Mutating a minibinder against an Acinetobacter KTSC domain protein

The target was a KTSC domain-containing protein from Acinetobacter: MNEDLLTLRLAVQNALLGYTTHELRAVYVKISNKIIYLTMIFDGEISEYWSEIAPEIGTEIISHFSNHSIHENFMRKDYPEKLNFPDFICVYKRYEK

The starting binder was: GLEELLEEMREDAEEAAEEIEEAAEKYRAKVEAILEAGEDVEENLAEAARRFVLHVLLILLNSRNRMNNMVEDYIEEEAARQ

Predicted complex (target, then binder):
């Protein structure tokens, strides 16, 4: 397993502790050309809360890296739309029936 | 060459400064909204300030890490020429 990818997965999971809300469906990550792509998928409107804490989550993640930048992408895909993110790794997924 | 590296780094720093100015504008608007609402003012101002500082830190860390890559690329290119 790539060491950067392992570090990224743990960093993201740790950064999400205490911040997740029920509208957050899933979080996907990948690394490409020294850029960390963090994609967060929401059920419903993306609240001001998430726009306000996004830099905090990004900072916590990127603090583990010296040569990667981070790009955060928030997307709305309401349940029960299927999530299909090839080439990304899922690091968080809420309970869905 | 070196001159090109330093210009690329300068451009990155200028972009980071613009992002910080935008973050500051959002912070000022948040402060104004908190004062107008008048609810839990001390607690909400402290939280807004904390989140603003974290936003600036994110911008700076991204910039630093991009510059690290620029420097590393330059060093590799110089080694290949020698």
């Amino acid at each position: 397993m790539n060491e950067d990818l392992l570090t990224l997965r743990l960093a993201v999971q740790n950064a999400l502790l205490g911040y997740t809300t029920h509208e957050l469906r899933a979080v996907y990550v990948k690394i490409s050309n020294k850029i960390i792509y963090l994609t967060m998928i929401f059920d419903g409107e993306i609240s001001e809360y998430w726009s306000e804490i996004a830099p905090e989550i990004g900072t916590e993640i990127i603090s583990h890296f010296s040569n990667h930048s981070i790009h955060e992408n928030f997307m709305r895909k309401d349940y029960p739309e299927k999530l299909n993110f090839p080439d990304f790794i899922c690091v968080y997924k809420r309970y869905e029936k | 060459g070196l001159e090109e590296l330093l210009e690329e780094m300068r451009e990155d720093a200028e972009e980071a400064a613009e992002e910080i100015e935008e973050a500051a504008e959002k912070y000022r608007a948040k402060v104004e909204a908190i004062l107008e609402a008048g609810e839990d003012v001390e607690e909400n101002l402290a939280e807004a300030a904390r989140r603003f500082v974290l936003h600036v830190l994110l911008i700076l860390l991204n910039s630093r890490n991009r510059m690290n890559n620029m420097v590393e690329d330059y060093i590799e290119e110089e080694a290949a020429r020698q």

Every structure and every effect on binding described here was computed, and none was measured.

The first candidate was N44K/L58F. On the binder's second helix, Asn44 had no lasting target contact, while Leu58 lay against the target's Pro55, Gly58 and Thr59. After N44K/L58F, the predicted affinity was higher, and this became the best design so far. Phe58 also reached the target's Ile62 and Ile70, while Lys44 stayed clear of the interface. The larger ring probably covered this nonpolar patch better, though neither mutation was tested alone.

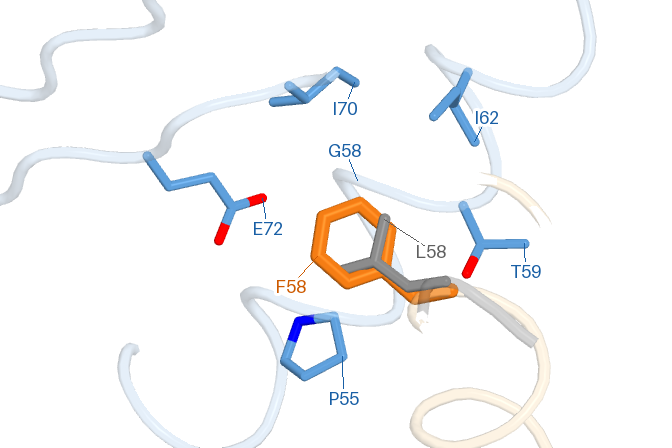
L58F beside target Pro55, Gly58, Thr59, Ile62 and Ile70, with the old side chain gray, the new one orange and target residues blue. In every panel, a dashed line is a polar contact in that particular model; only those that persist from model to model count as bonds in the text.

Next came R66Q/E72H. The binder's Arg66 rested on target Ser69, and its Glu72 formed a salt bridge with target Lys34 and a hydrogen bond with Asn67. The pair was predicted to make binding much worse. Gln66 still met Ser69, but His72 held no stable contact, so losing the carboxylate was the likelier cause.

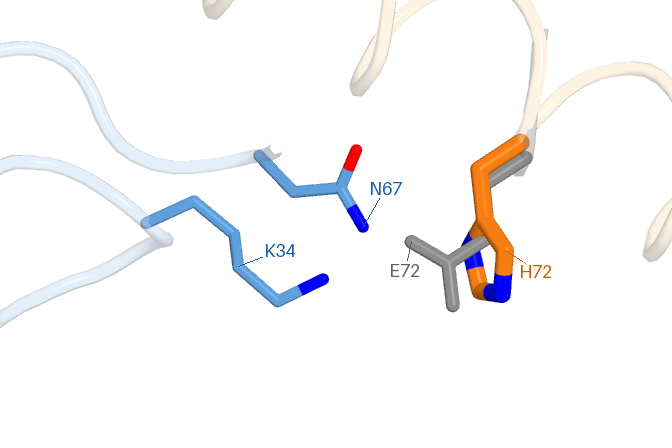
E72H with target Lys34 and Asn67.

F58H/N65L replaced the binder's new ring along with Asn65, which hydrogen-bonded to the target backbone at Phe65 and His68. It left a far poorer predicted binder, with no reliable placement on the target. Histidine brought polarity to a nonpolar patch, and a leucine side chain cannot form hydrogen bonds, so either could have been responsible.

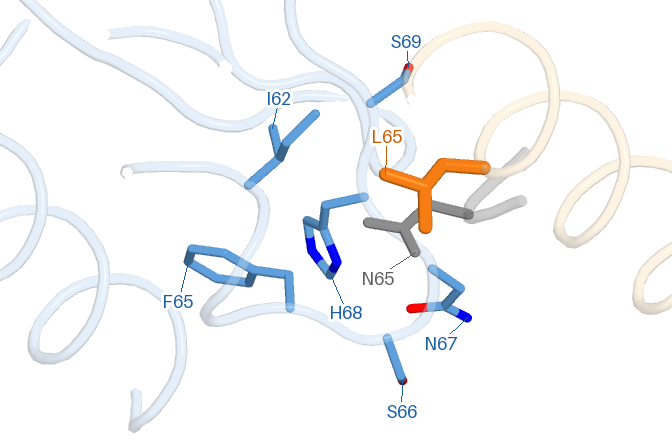
N65L with target Ile62 and the stretch from Phe65 to Ser69.

R50L removed the binder arginine that formed a salt bridge with target Glu56. This candidate was expected to bind more weakly than the best design so far. Leu50 found no lasting partner, and a few contacts farther along the helix shifted. The lost charge pairing probably mattered.

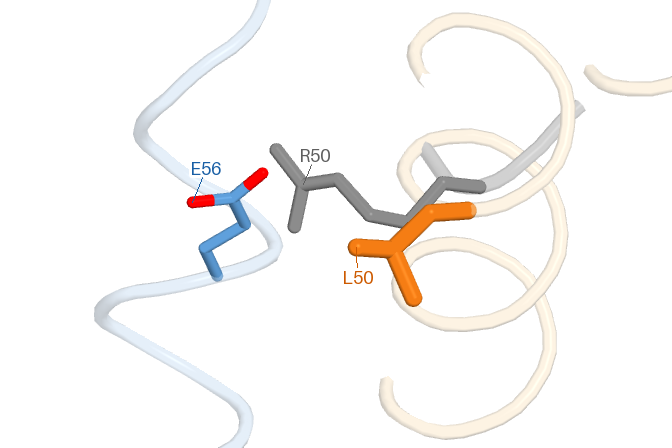
R50L with target Glu56.

K30R/R50Y changed that same arginine and Lys30, on the binder's first helix, which formed salt bridges with target Glu48 and Glu52. With these mutations, the computed affinity was lower. Arg30 and Tyr50 only grazed those glutamates. This again suggested a role for the charge at position 50, although K30R may have shared the cost.

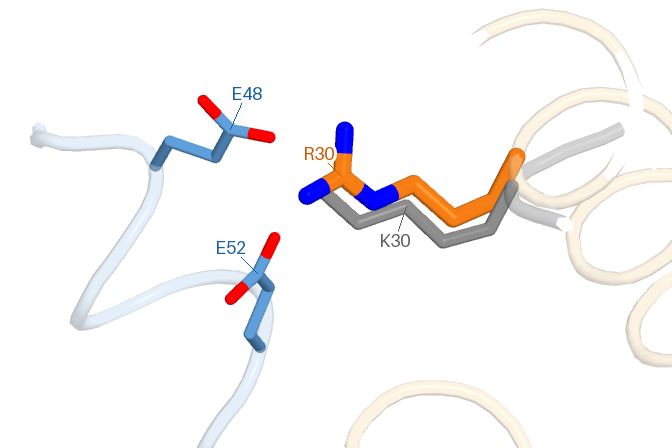
K30R with target Glu48 and Glu52.

N62F/N65H put rings in place of two binder asparagines. Asn62 touched target Ile62 and Ser69 and hydrogen-bonded to the backbone of Ile70, while Asn65 bonded to the neighboring loop. The mutations made predicted binding much worse, and the complex could not be modelled with confidence. Small amides probably suited this exposed backbone better than bulky rings.

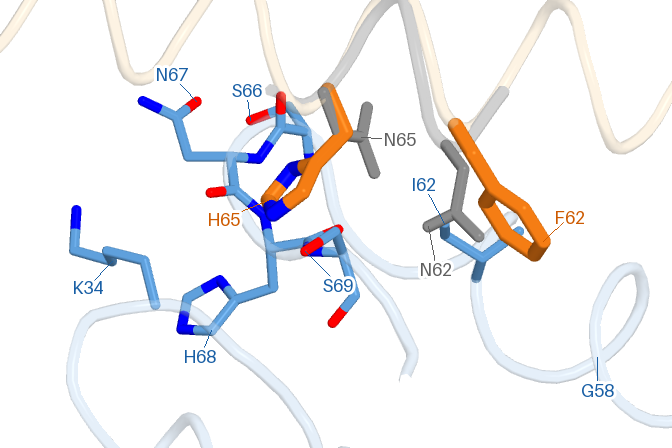
N62F/N65H laid onto the earlier design's pose, with target residues including Ile62, Ser66, Asn67, His68 and Ser69.

N62W changed only the binder asparagine that bonded to the backbone of target Ile70. The candidate was predicted to be a far poorer binder, and it had no trustworthy pose. Position 62 was therefore sensitive on its own, perhaps because tryptophan both gave up that hydrogen bond and crowded the site.

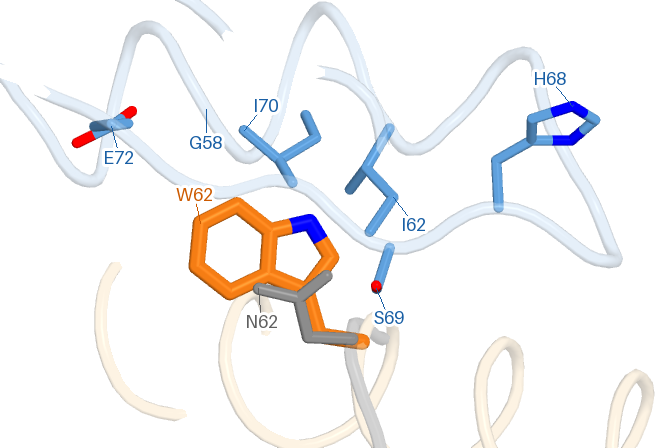
N62W laid onto the earlier design's pose, with target residues including Ile62, Ser69 and Ile70.

H55V replaced the binder histidine that leaned on target Pro55. This binder was expected to bind far more weakly, and its position on the target became uncertain. One contact hardly explained so large an effect. A flat ring may have suited proline better than a short, branched valine, which also favors helices less.

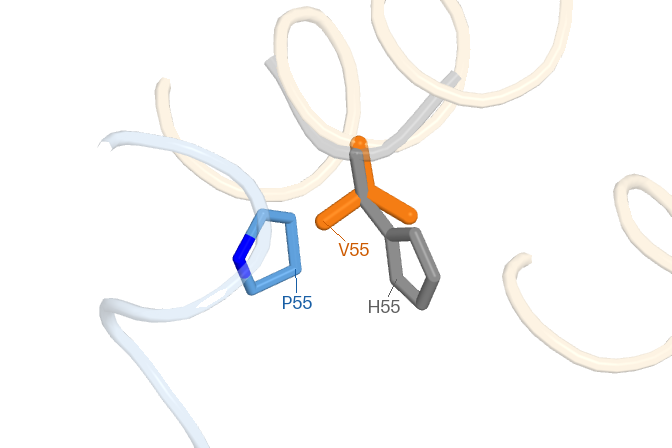
H55V laid onto the earlier design's pose, with target Pro55.

L54R/N62A altered the binder's Leu54, which lay against target Glu56, and removed the amide of Asn62. The predicted affinity fell sharply, and no dependable complex emerged. Alanine is too small to crowd the site, which pointed toward the lost hydrogen bond, but Arg54 could not be ruled out.

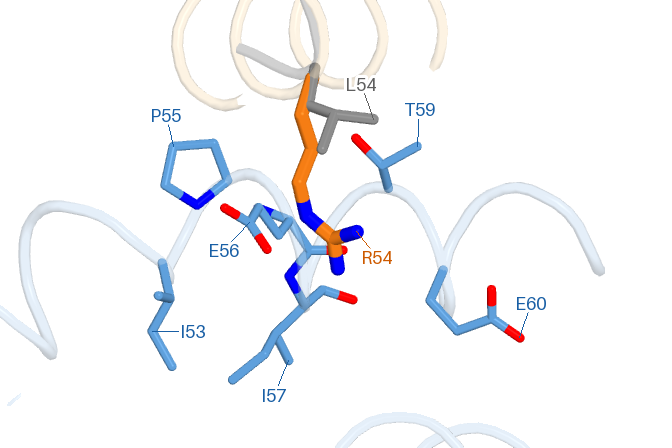
L54R laid onto the earlier design's pose, with target residues including Pro55, Glu56, Thr59 and Glu60.

L54K/N69K replaced the same leucine beside target Glu56, together with binder Asn69, which touched target Lys34. The pair improved predicted binding and was carried forward. Lys54 kept the contact with Glu56, and Lys69 reached target Asn33 as well as Lys34. A positive charge near the acidic helix or a longer reach to the loop may have helped, though Lys54 showed no salt bridge and the two effects could not be separated.

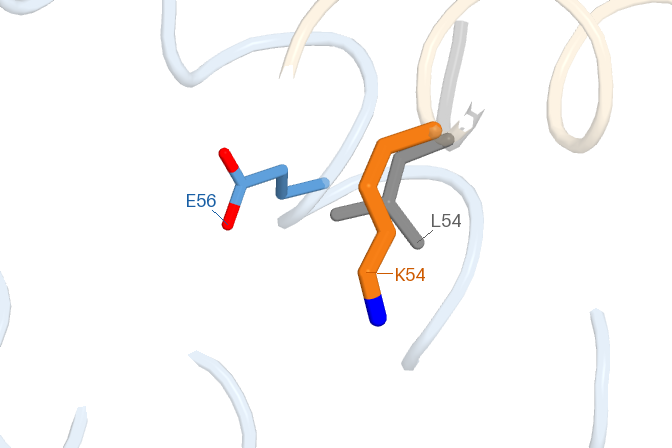
L54K with target Glu56.

R51I exchanged the binder arginine that formed a salt bridge with target Glu52. It gave a better predicted binder, which became the best design so far. Ile51 sat against Glu52, and binder Leu61 gained a contact with target Thr59. Exposed salt bridges often contribute little, and a compact nonpolar side chain may have let the helix settle more closely.

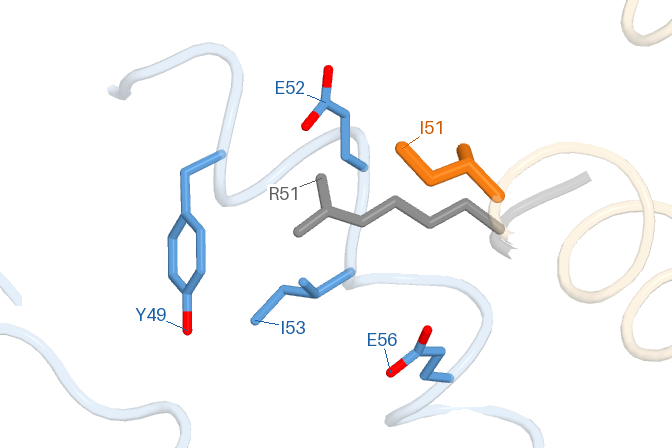
R51I with target Tyr49, Glu52, Ile53 and Glu56.

In R64S/N68H, binder Arg64 had only brushed target Phe65 and Ser66, while Asn68 hydrogen-bonded to the Ser66 backbone and touched Asn67. The candidate was expected to bind about as strongly as the best design so far, and it was not kept. Ser64 had no regular partner, but His68 reproduced the asparagine's contacts, probably explaining why little changed.

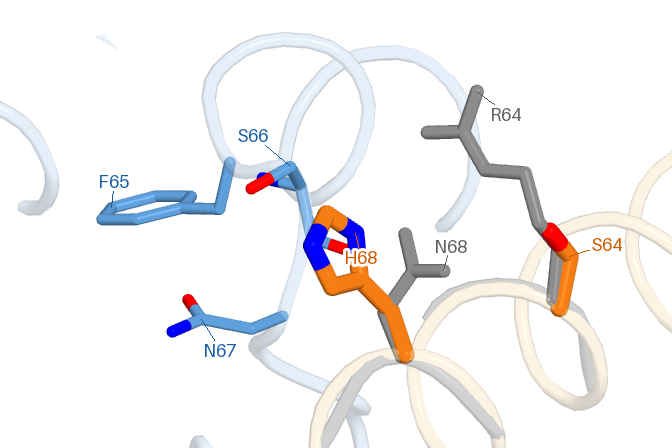
R64S/N68H with target Phe65, Ser66 and Asn67.

F58L/N62L substituted the binder's Phe58, which covered target Pro55, Gly58, Ile62 and Ile70, and Asn62, which bonded to the Ile70 backbone. The computed affinity was much lower, with no convincing bound arrangement. The starting binder had docked with Leu58, so suspicion fell mainly on Leu62, which resembles asparagine in size but lacks its amide.

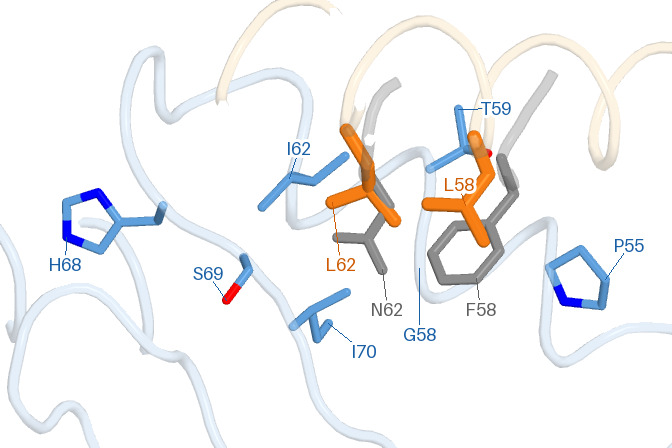
F58L/N62L with target residues including Pro55, Gly58, Ile62, Ser69 and Ile70.

L61E changed the binder leucine resting on target Thr59 and Ile62. It made predicted binding far worse, and the binder could no longer be placed reliably. Burying a carboxylate against a largely nonpolar surface was the likely cost.

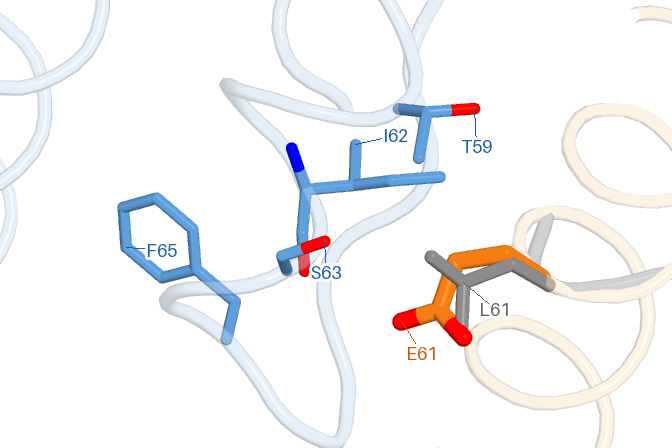
L61E laid onto the earlier design's pose, with target Thr59, Ile62, Ser63 and Phe65.

F58Y/K69E added a hydroxyl to the binder's ring on the nonpolar patch and reversed the charge of Lys69, which hydrogen-bonded to target Asn33 and touched Lys34. The result was a much poorer predicted binder. Tyr58 lost target Ile62 and reached target Glu72, while Glu69 traded Asn33 for a salt bridge with Lys34 and a hydrogen bond with Asn67. Binder Leu61 also lost target Thr59, and binder Asn65 lost a bond to the target's Ile62 backbone. Disturbed central packing may have outweighed the new polar contacts.

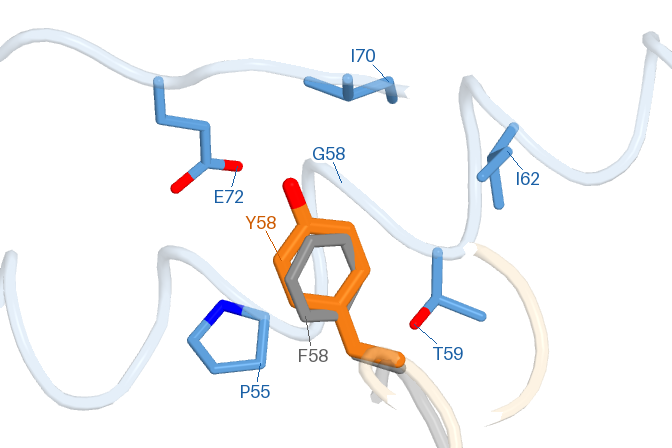
F58Y with target residues including Pro55, Gly58, Ile62, Ile70 and Glu72.

I51E/R64N replaced binder Ile51, which lay against target Glu52, and Arg64, at the fringe of target Phe65 and Ser66. This candidate was predicted to bind far more weakly. Glu51 came close to target Glu56, and Asn64 made no lasting contact. Since Arg64 had been replaced earlier with little effect, repulsion between the glutamates was the likelier reason.

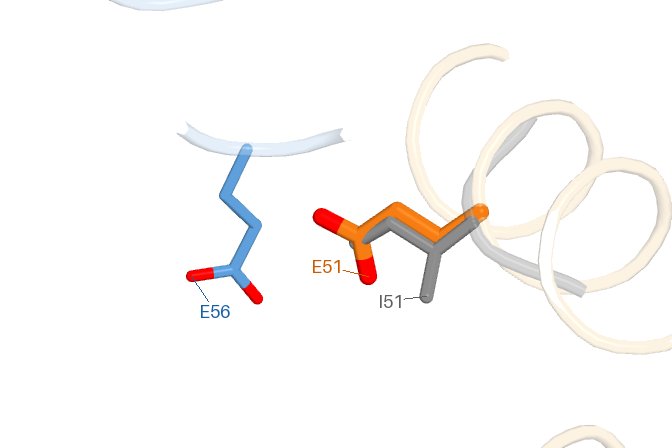
I51E with target Glu56, the old binder laid onto the new pose.

The best design overall carried N44K, R51I, L54K, L58F and N69K. It had a confidently modelled interface and was predicted to bind far better than the starting binder.

Its sequence was: GLEELLEEMREDAEEAAEEIEEAAEKYRAKVEAILEAGEDVEEKLAEAARIFVKHVLFILLNSRNRMNKMVEDYIEEEAARQ

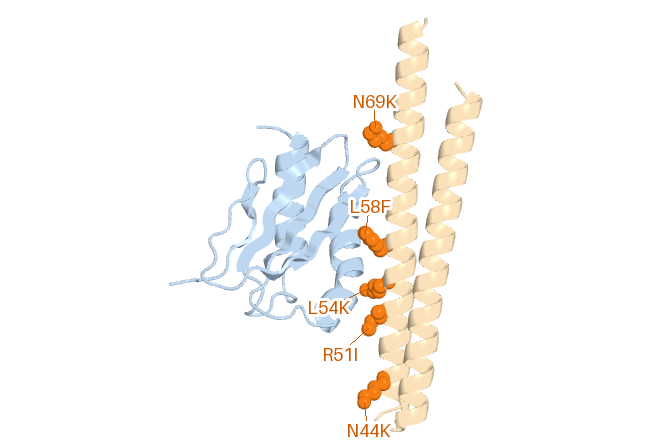
The final complex, with the target pale blue, the binder pale orange and the side chains that differ from the start as orange spheres.

The predictions favored a binder whose second helix matched three kinds of target surface. Beside the target's acidic Glu52 and Glu56, they favored arginine at binder position 50 and isoleucine at 51, accepted lysine at 54, and appeared to penalize a negative charge at 51. Over the target's Pro55, Gly58, Thr59, Ile62 and Ile70, they favored histidine at 55, phenylalanine at 58 and leucine at 61. Candidates with a more polar side chain at 58 or 61 fared badly.

Along the target backbone from Phe65 to Ile70, the predictions favored keeping the binder's Asn62 and Asn65 as hydrogen-bonding partners, since every candidate that replaced either lost its reliable pose. Binder Lys69 and Glu72 suited the loops around target Asn33, Lys34 and Asn67, while positions 64 and 68 seemed more forgiving. The changes to avoid were those that gave up the asparagines' backbone bonds, buried a charge in the nonpolar center or set an acid beside the target's glutamates.